Engineer: This site asks a binder to cover exposed hydrocarbon on a helix and a nearby chain end, with charged groups and bare backbone close by. The target is a Bacteroidota protein containing an Activator of Hsp90 ATPase homologue 1/2-like C-terminal domain, and the binder is a 63-residue minibinder.

Target: MSSEIYVEAQMLIRASIEDVFEAFINPDLTVNFWFTKSTGRLEEGETITWEWEMYDARSEVKVLQIVPNSLIKTEWGDPSSRVDYEFKKMKEGTLVIIKSYGFSQTGEDLLKIINDNTGGFTTVLDGCKAYLEHGINLNLIKDKFPKK

Starting design: SPPTEEERELLEIFRQRGGYDYLSPDLADAVALHLIREFKAEGNTPEEIIEKIVEIFRRVFFQ

The two are predicted to dock like this:
Amino acid sequence: MSSEIYVEAQMLIRASIEDVFEAFINPDLTVNFWFTKSTGRLEEGETITWEWEMYDARSEVKVLQIVPNSLIKTEWGDPSSRVDYEFKKMKEGTLVIIKSYGFSQTGEDLLKIINDNTGGFTTVLDGCKAYLEHGINLNLIKDKFPKK
Amino acid sequence: SPPTEEERELLEIFRQRGGYDYLSPDLADAVALHLIREFKAEGNTPEEIIEKIVEIFRRVFFQ
């Protein structure tokens, strides 16, 4: 069990907790900084599908728990692992903390997924900040691994 | 679970081989410890374990 190993990324986003939380729940918003397609909003107990069209990649997403404006717990990826999103109200905005854990990979693949998730979730948070604070889609996910 | 004394010794050797250059120390420790335990369960000697982990880090971060 790899529950001791977790990747954490965090970012202060200068927007209300309601707006920041909605950006992760509502794919009309999330597509501006992360995946490119979703089959629906995040709702507790449902399974939806996310697509990153630029990478020809997709994942089923199990939504394990939602506490409004506070917490989203999910399981997704191939092989699947846990990703939790925490939202904390701050004087200047909202602190978002993404924790990724429960990896089943072994050997070199374990190190690869840890490295990929560390960079990937940081990039997601940077994009979210740009979008919510400035109304800008920086294409960070697409441009991170451009086709050669 | 906390590392054993043998595992701490291997972690220190890994640290001295530059294991902390690319991850935070806490994450590097957690990953290295997990790999140490995995490779020990596969029957590797301490020397083999260190070389495998160093090579994996090199491939992931230097390729």
């Amino acid at each position: 069990m790899s529950s001791e190993i977790y990747v954490e990324a965090q970012m202060l986003i200068r927007a209300s907790i309601e707006d920041v939380f909605e950006a992760f729940i509502n794919p009309d918003l999330t597509v501006n900084f992360w995946f490119t397609k979703s089959t629906g909003r995040l709702e507790e107990g449902e399974t939806i599908t996310w697509e990153w069209e630029m990478y020809d990649a997709r994942s089923e997403v199990k939504v394990l728990q939602i506490v409004p404006n506070s917490l989203i717990k999910t399981e997704w990826g191939d092989p699947s692992s846990r990703v939790d999103y925490e939202f904390k109200k701050m004087k200047e905005g909202t602190l978002v903390i993404i924790k990724s854990y429960g990896f089943s990979q072994t050997g070199e693949d374990l190190l690869k997924i840890i490295n990929d998730n560390t960079g990937g979730f940081t990039t997601v948070l940077d994009g979210c900040k740009a979008y919510l604070e400035h109304g800008i889609n920086l294409n960070l996910i697409k441009d991170k691994f451009p086709k050669k | 679970s906390p590392p054993t004394e043998e595992e701490r010794e291997l972690l220190e050797i890994f640290r001295q081989r530059g294991g902390y250059d690319y991850l935070s120390p806490d994450l590097a420790d957690a990953v290295a410890l997990h790999l140490i335990r995995e490779f020990k369960a596969e029957g590797n000697t301490p020397e083999e374990i260190i070389e495998k982990i160093v090579e994996i880090f090199r491939r992931v971060f230097f390729q």

Analyst: Every structure and outcome here is computed, with no experiment behind it. The binder's second helix faces target I5, T106, G107, L110 and I114, and its third faces target E108, L111, K112 and N115. Each round is compared with the template, the best design so far.

Engineer: Evaluate L35N/E38S: better binder, worse or equivalent?

Analyst: Far worse, by prediction. Binder L35 packs against target G107, while binder E38 touches target T106 and hydrogen-bonds to the G107 backbone. The variant has no reliable pose. Asparagine is less hydrophobic and serine probably too short for that bond, but their effects can't be separated.

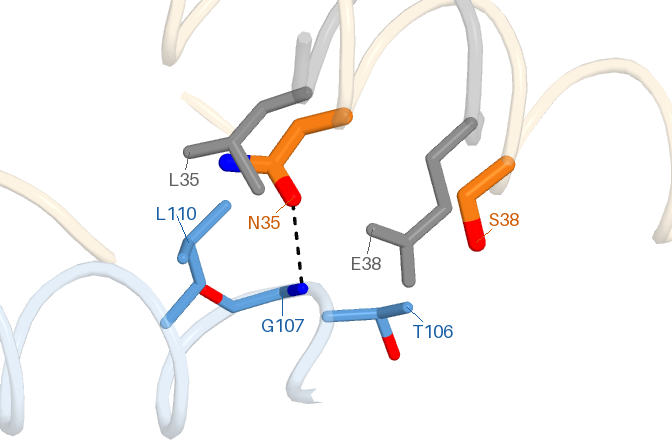
L35N/E38S near target T106, G107 and L110, with old side chains gray, new ones orange and target residues blue. The close-ups each come from a single predicted structure, whose polar contacts are dashed; the description keeps to bonds found in a majority of the models.

Engineer: Is V31I/R59K a poorer binder than the template?

Analyst: Yes, it is predicted to be much poorer. Binder V31 sits against target I5 and I114, and binder R59 forms a salt bridge with target E108. Both mutations look conservative, yet no dependable placement emerges. Isoleucine may crowd the site, or lysine may pair less well than arginine.

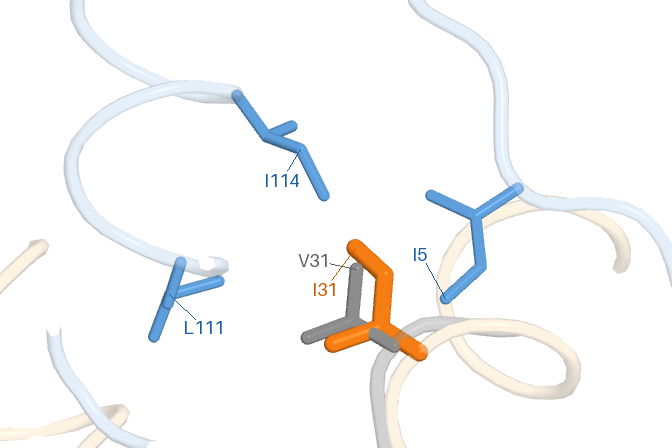
V31I beside target I5, L111 and I114.

Engineer: Tell me what L27F/E38F does to affinity.

Analyst: It lowers predicted affinity and leaves the pose uncertain. Binder L27 rests on target I114, where a rigid ring may fit poorly. Phenylalanine at binder position 38 also cannot make glutamate's hydrogen bond.

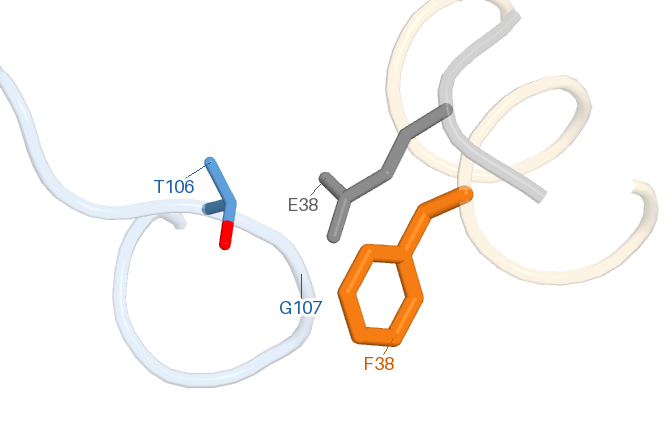
E38F beside target T106 and G107.

Engineer: Is L35Q/R37Y an improvement?

Analyst: No, it's a large step backward in the prediction, with no trustworthy pose. Binder R37 has no steady target contact, so suspicion falls on position 35. Glycine has no side chain, and leucine can lie close over target G107, a job a polar amide may do badly.

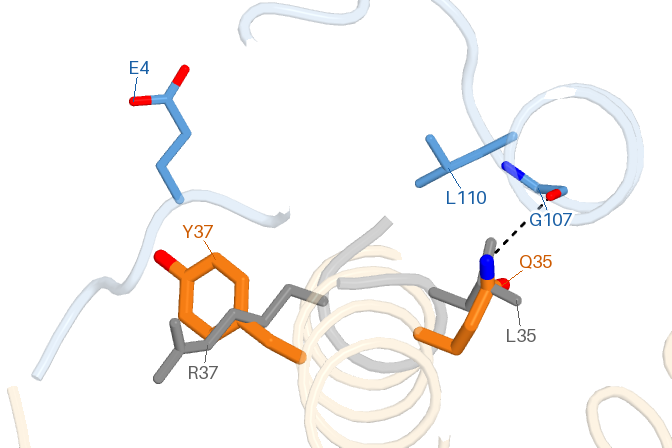
L35Q/R37Y with target E4, G107 and L110.

Engineer: If L27F/A30V goes in, what happens to binding?

Analyst: Predicted binding decreases, and the placement is unclear. Binder L27 and A30 pack on target I114 and I5 respectively, and both become bulkier. Crowding is plausible, though L27F has never appeared alone.

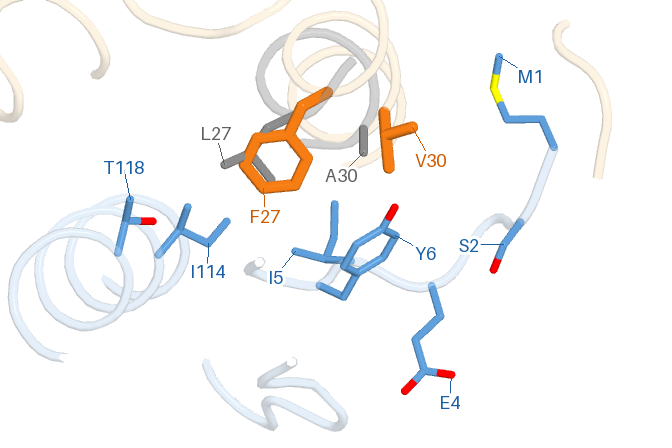
L27F/A30V with target residues including I5, I114 and T118.

Engineer: How does S1Y/V31W rate: better, worse or equivalent?

Analyst: Far worse as modelled, without a credible pose. Binder S1 has no steady contact in this template, whereas V31 nestles against target I5 and I114. Both larger replacements for that valine accompany large losses, suggesting little spare room.

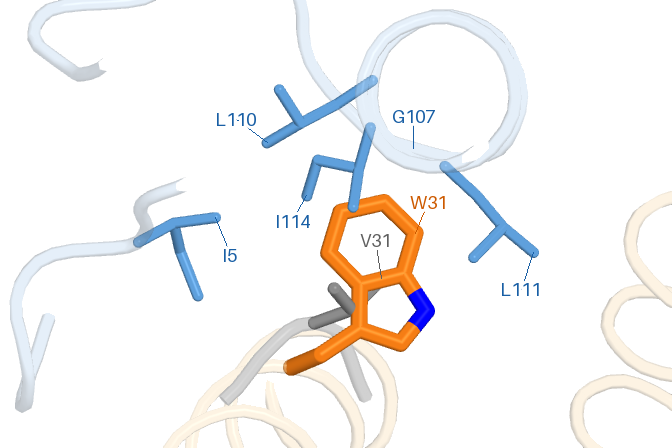
V31W among target I5, G107, L110, L111 and I114.

Engineer: Does D29E/I49T bind more poorly than the template?

Analyst: No, it is predicted to bind better, and it becomes the template. Neither binder position, on the second and third helices respectively, touches the target steadily before or after, so contacts don't explain the gain. Glutamate generally suits helices better than aspartate, which might contribute.

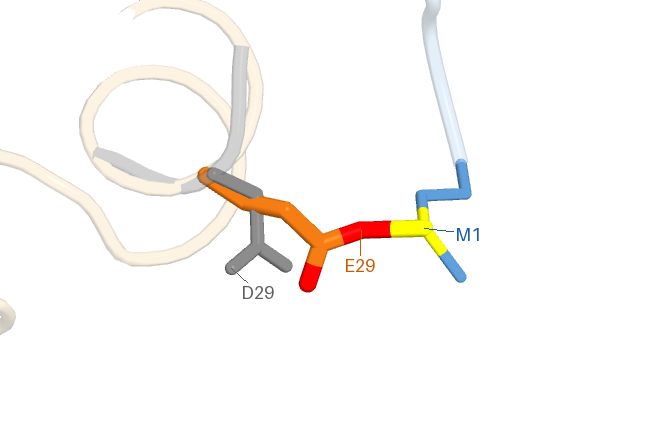
D29E with target M1.

Engineer: What does I56H/V60I do to affinity?

Analyst: It sharply lowers predicted affinity, and no firm pose remains. Binder I56 and V60 both pack on target E108 and L111, with V60 also reaching K112. Histidine brings polarity to this hydrophobic contact and isoleucine adds bulk, so either could disturb it.

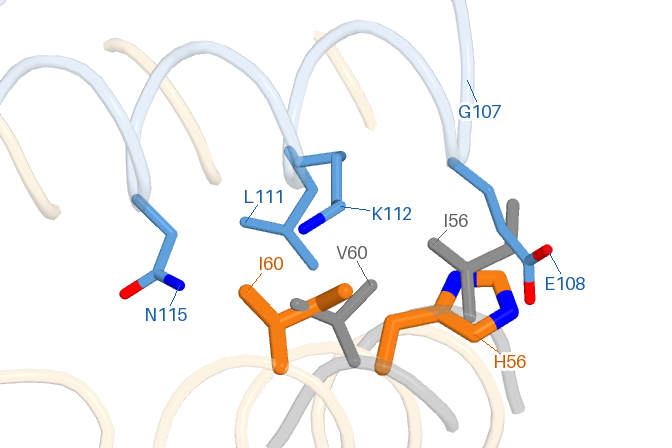
I56H/V60I facing target G107, E108, L111, K112 and N115.

Engineer: Does E29Q improve on the template?

Analyst: No, the prediction puts it on par, so E29 stays. Neither side chain contacts the target steadily, and the negative charge at this binder position seems dispensable.

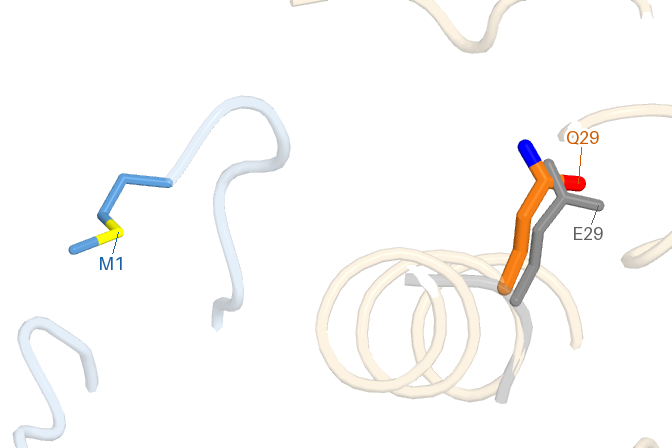
E29Q with target M1.

Engineer: Suppose we introduce E29M/L35P. What happens to binding?

Analyst: It is expected to fall steeply, with no convincing pose. Binder position 29 makes no steady contact in the template, so proline is the likelier cause. It removes the leucine over target G107 and lacks the backbone NH that a helix normally hydrogen-bonds through.

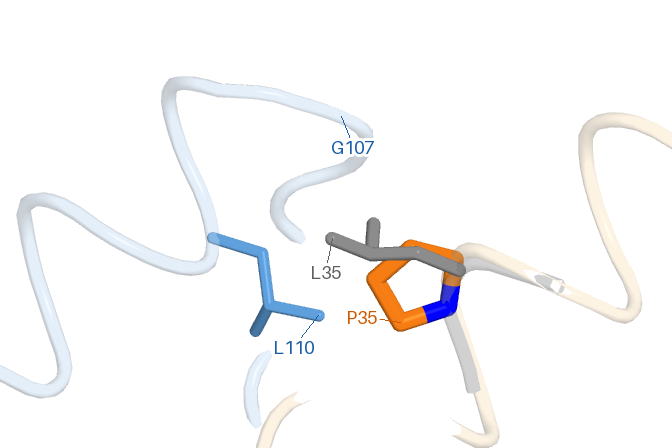
L35P laid onto the template's pose, near target G107 and L110.

Engineer: Evaluate A30N/V60M against the template.

Analyst: A far worse binder, by prediction, with its position unresolved. Binder A30 only grazes target E4 and I5 in this template, while V60 packs on target E108, L111 and K112. Methionine, like isoleucine earlier, may be too large there, though the asparagine could also be responsible.

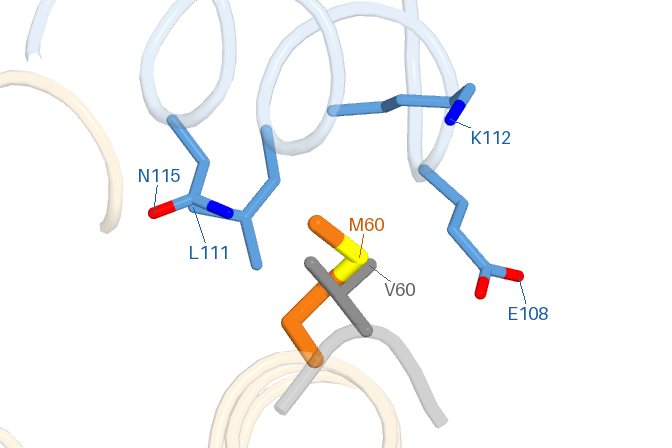
V60M beside target E108, L111, K112 and N115.

Engineer: Is R59E poorer than the template?

Analyst: Yes, it is predicted to be poorer, and the pose becomes doubtful. Binder R59 packs against target E108 and pairs with its charge. Glutamate gives up that salt bridge and would put like charges together. As a lone mutation, it is direct evidence that the arginine matters.

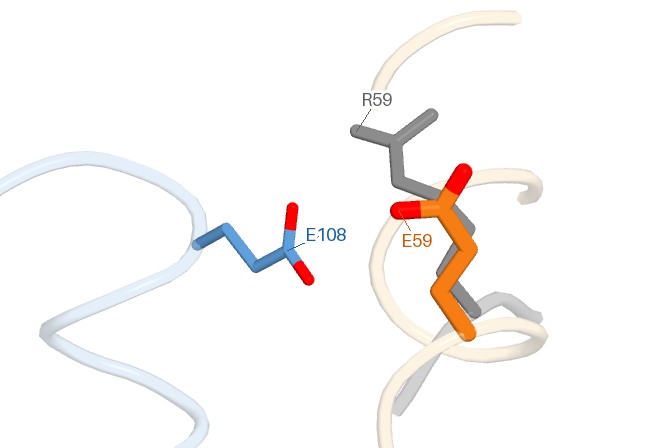
R59E beside target E108.

Engineer: Tell me what L35S/Q63M does to affinity.

Analyst: Computed affinity drops a long way, and no reliable arrangement appears. Binder Q63, at the chain's end, merely brushes target E108. The likelier problem is that small, polar serine cannot cover target G107 as leucine does.

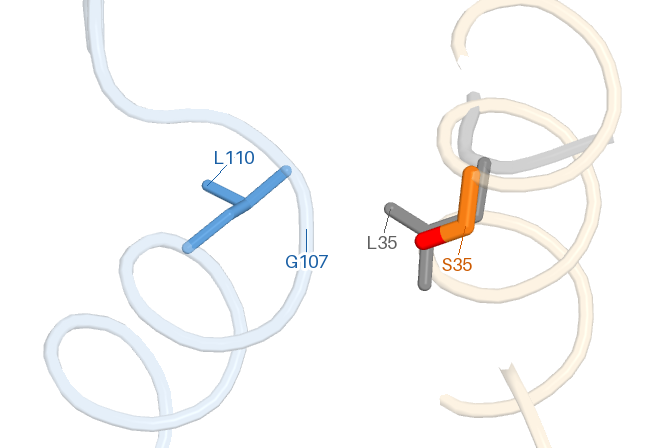
L35S near target G107 and L110.

Engineer: Is F57W an improvement?

Analyst: Yes, a predicted improvement, and it joins the template. This third-helix binder residue packs on target L111 before and after. With the partner unchanged, I infer that the broader indole ring may cover the leucine more fully.

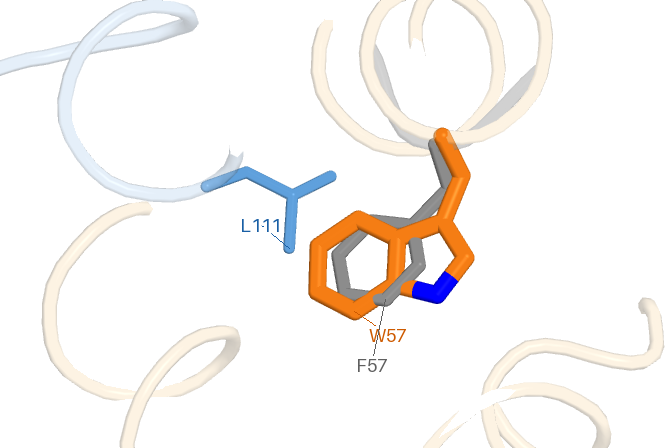
F57W beside target L111.

Engineer: What happens to binding with A32L/W57F?

Analyst: Predicted binding stays about the same, so the template keeps A32 and W57. Binder position 32 has no steady contact either way, F57 still meets target L111, and binder V60 picks up target K112. Perhaps A32L offsets the reversal, or tryptophan's advantage is modest.

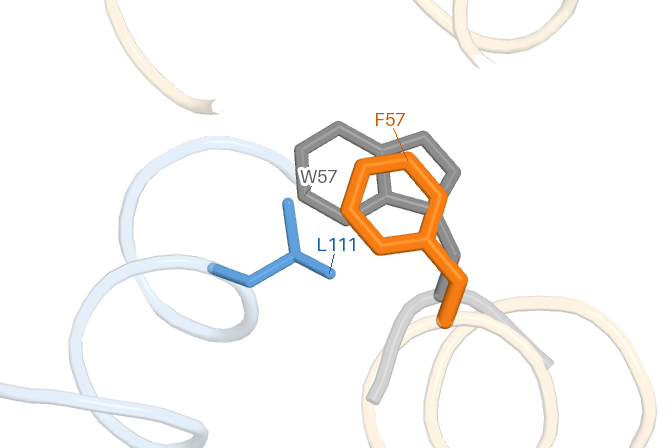
W57F beside target L111.

Engineer: Is S24P/I53V better, worse or equivalent?

Analyst: Better, by prediction, and both mutations carry forward. In a binder loop, P24 lightly touches target T118, where serine had no steady contact, and neighbouring L23 now packs on T118. Binder V60 loses target N115, and position 53 still has no steady contact. Proline may stiffen the loop usefully, but I53V could share the credit.

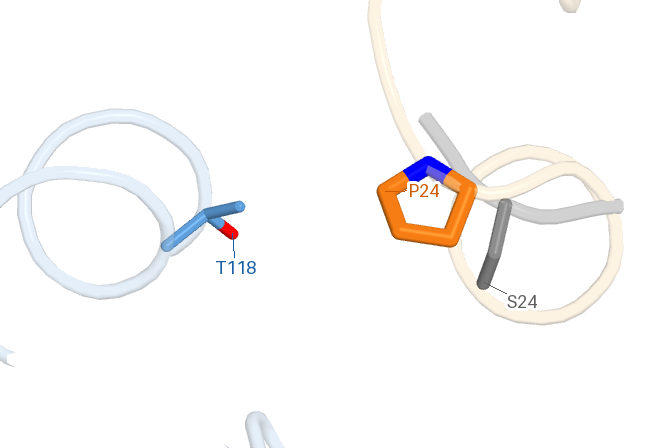
S24P near target T118.

Engineer: Is L35G/R59P a poorer binder than the template?

Analyst: Yes, far poorer in the prediction, with no settled pose. The binder gives up both its leucine against target G107 and its salt bridge to target E108. Glycine and proline also tend to destabilize helices, so the fold may suffer too.

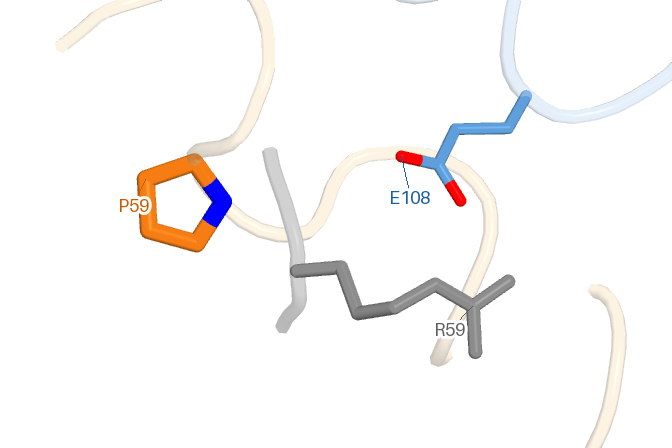
R59P laid onto the template's pose, near target E108.

Engineer: What does E38F/F39V do to affinity?

Analyst: It greatly lowers predicted affinity. Binder F38 packs on target T106 and G107 but lacks the hydrogen bond, and V39 loses phenylalanine's faint touch on G107. Binder L23 shifts from target T118 to I114, H34 from target S2 to T106, and A30 packs on target I5. Binder S1 loses a backbone hydrogen bond to target E4. The new packing apparently fails to repay these losses, though F39V may also loosen the binder's core.

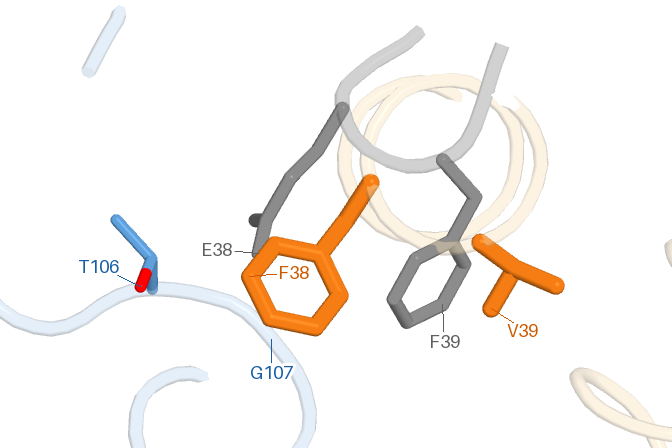
E38F/F39V beside target T106 and G107.

Engineer: Which design comes out best overall?

Analyst: The one carrying S24P/D29E/I49T/I53V/F57W. It is predicted to bind far better than the start, with a confidently modelled interface.

Final design: SPPTEEERELLEIFRQRGGYDYLPPDLAEAVALHLIREFKAEGNTPEETIEKVVEIWRRVFFQ

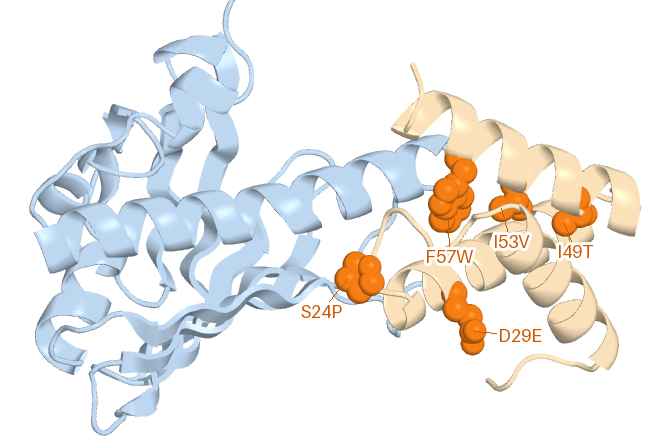
The final complex, with the target pale blue, the binder pale orange and side chains that differ from the start as orange spheres.

Engineer: So what does this target want from a binder?

Analyst: The predictions favor closely fitted hydrophobic side chains flanked by specific polar contacts. On the binder's second helix, L27 covers target V7 and I114, V31 meets target I5, L110 and I114, H34 lies against target M1, S2, I5 and L110, and L35 covers target G107. On the third, I56, W57, V60 and F61 surround target L111, with an aromatic ring suiting position 57. Binder L23 extends the packing to target T118, possibly helped by P24.

For the polar contacts, they favor binder E38 bonding to the target's G107 backbone and binder R59 pairing with target E108. They disfavor extra bulk at binder positions 27, 30, 31 and 60, polar or helix-breaking residues at 35, histidine at 56, and replacing E38 or R59. Of these warnings, only the one about R59 has support from a single mutation, and the rest are inferred from pairs.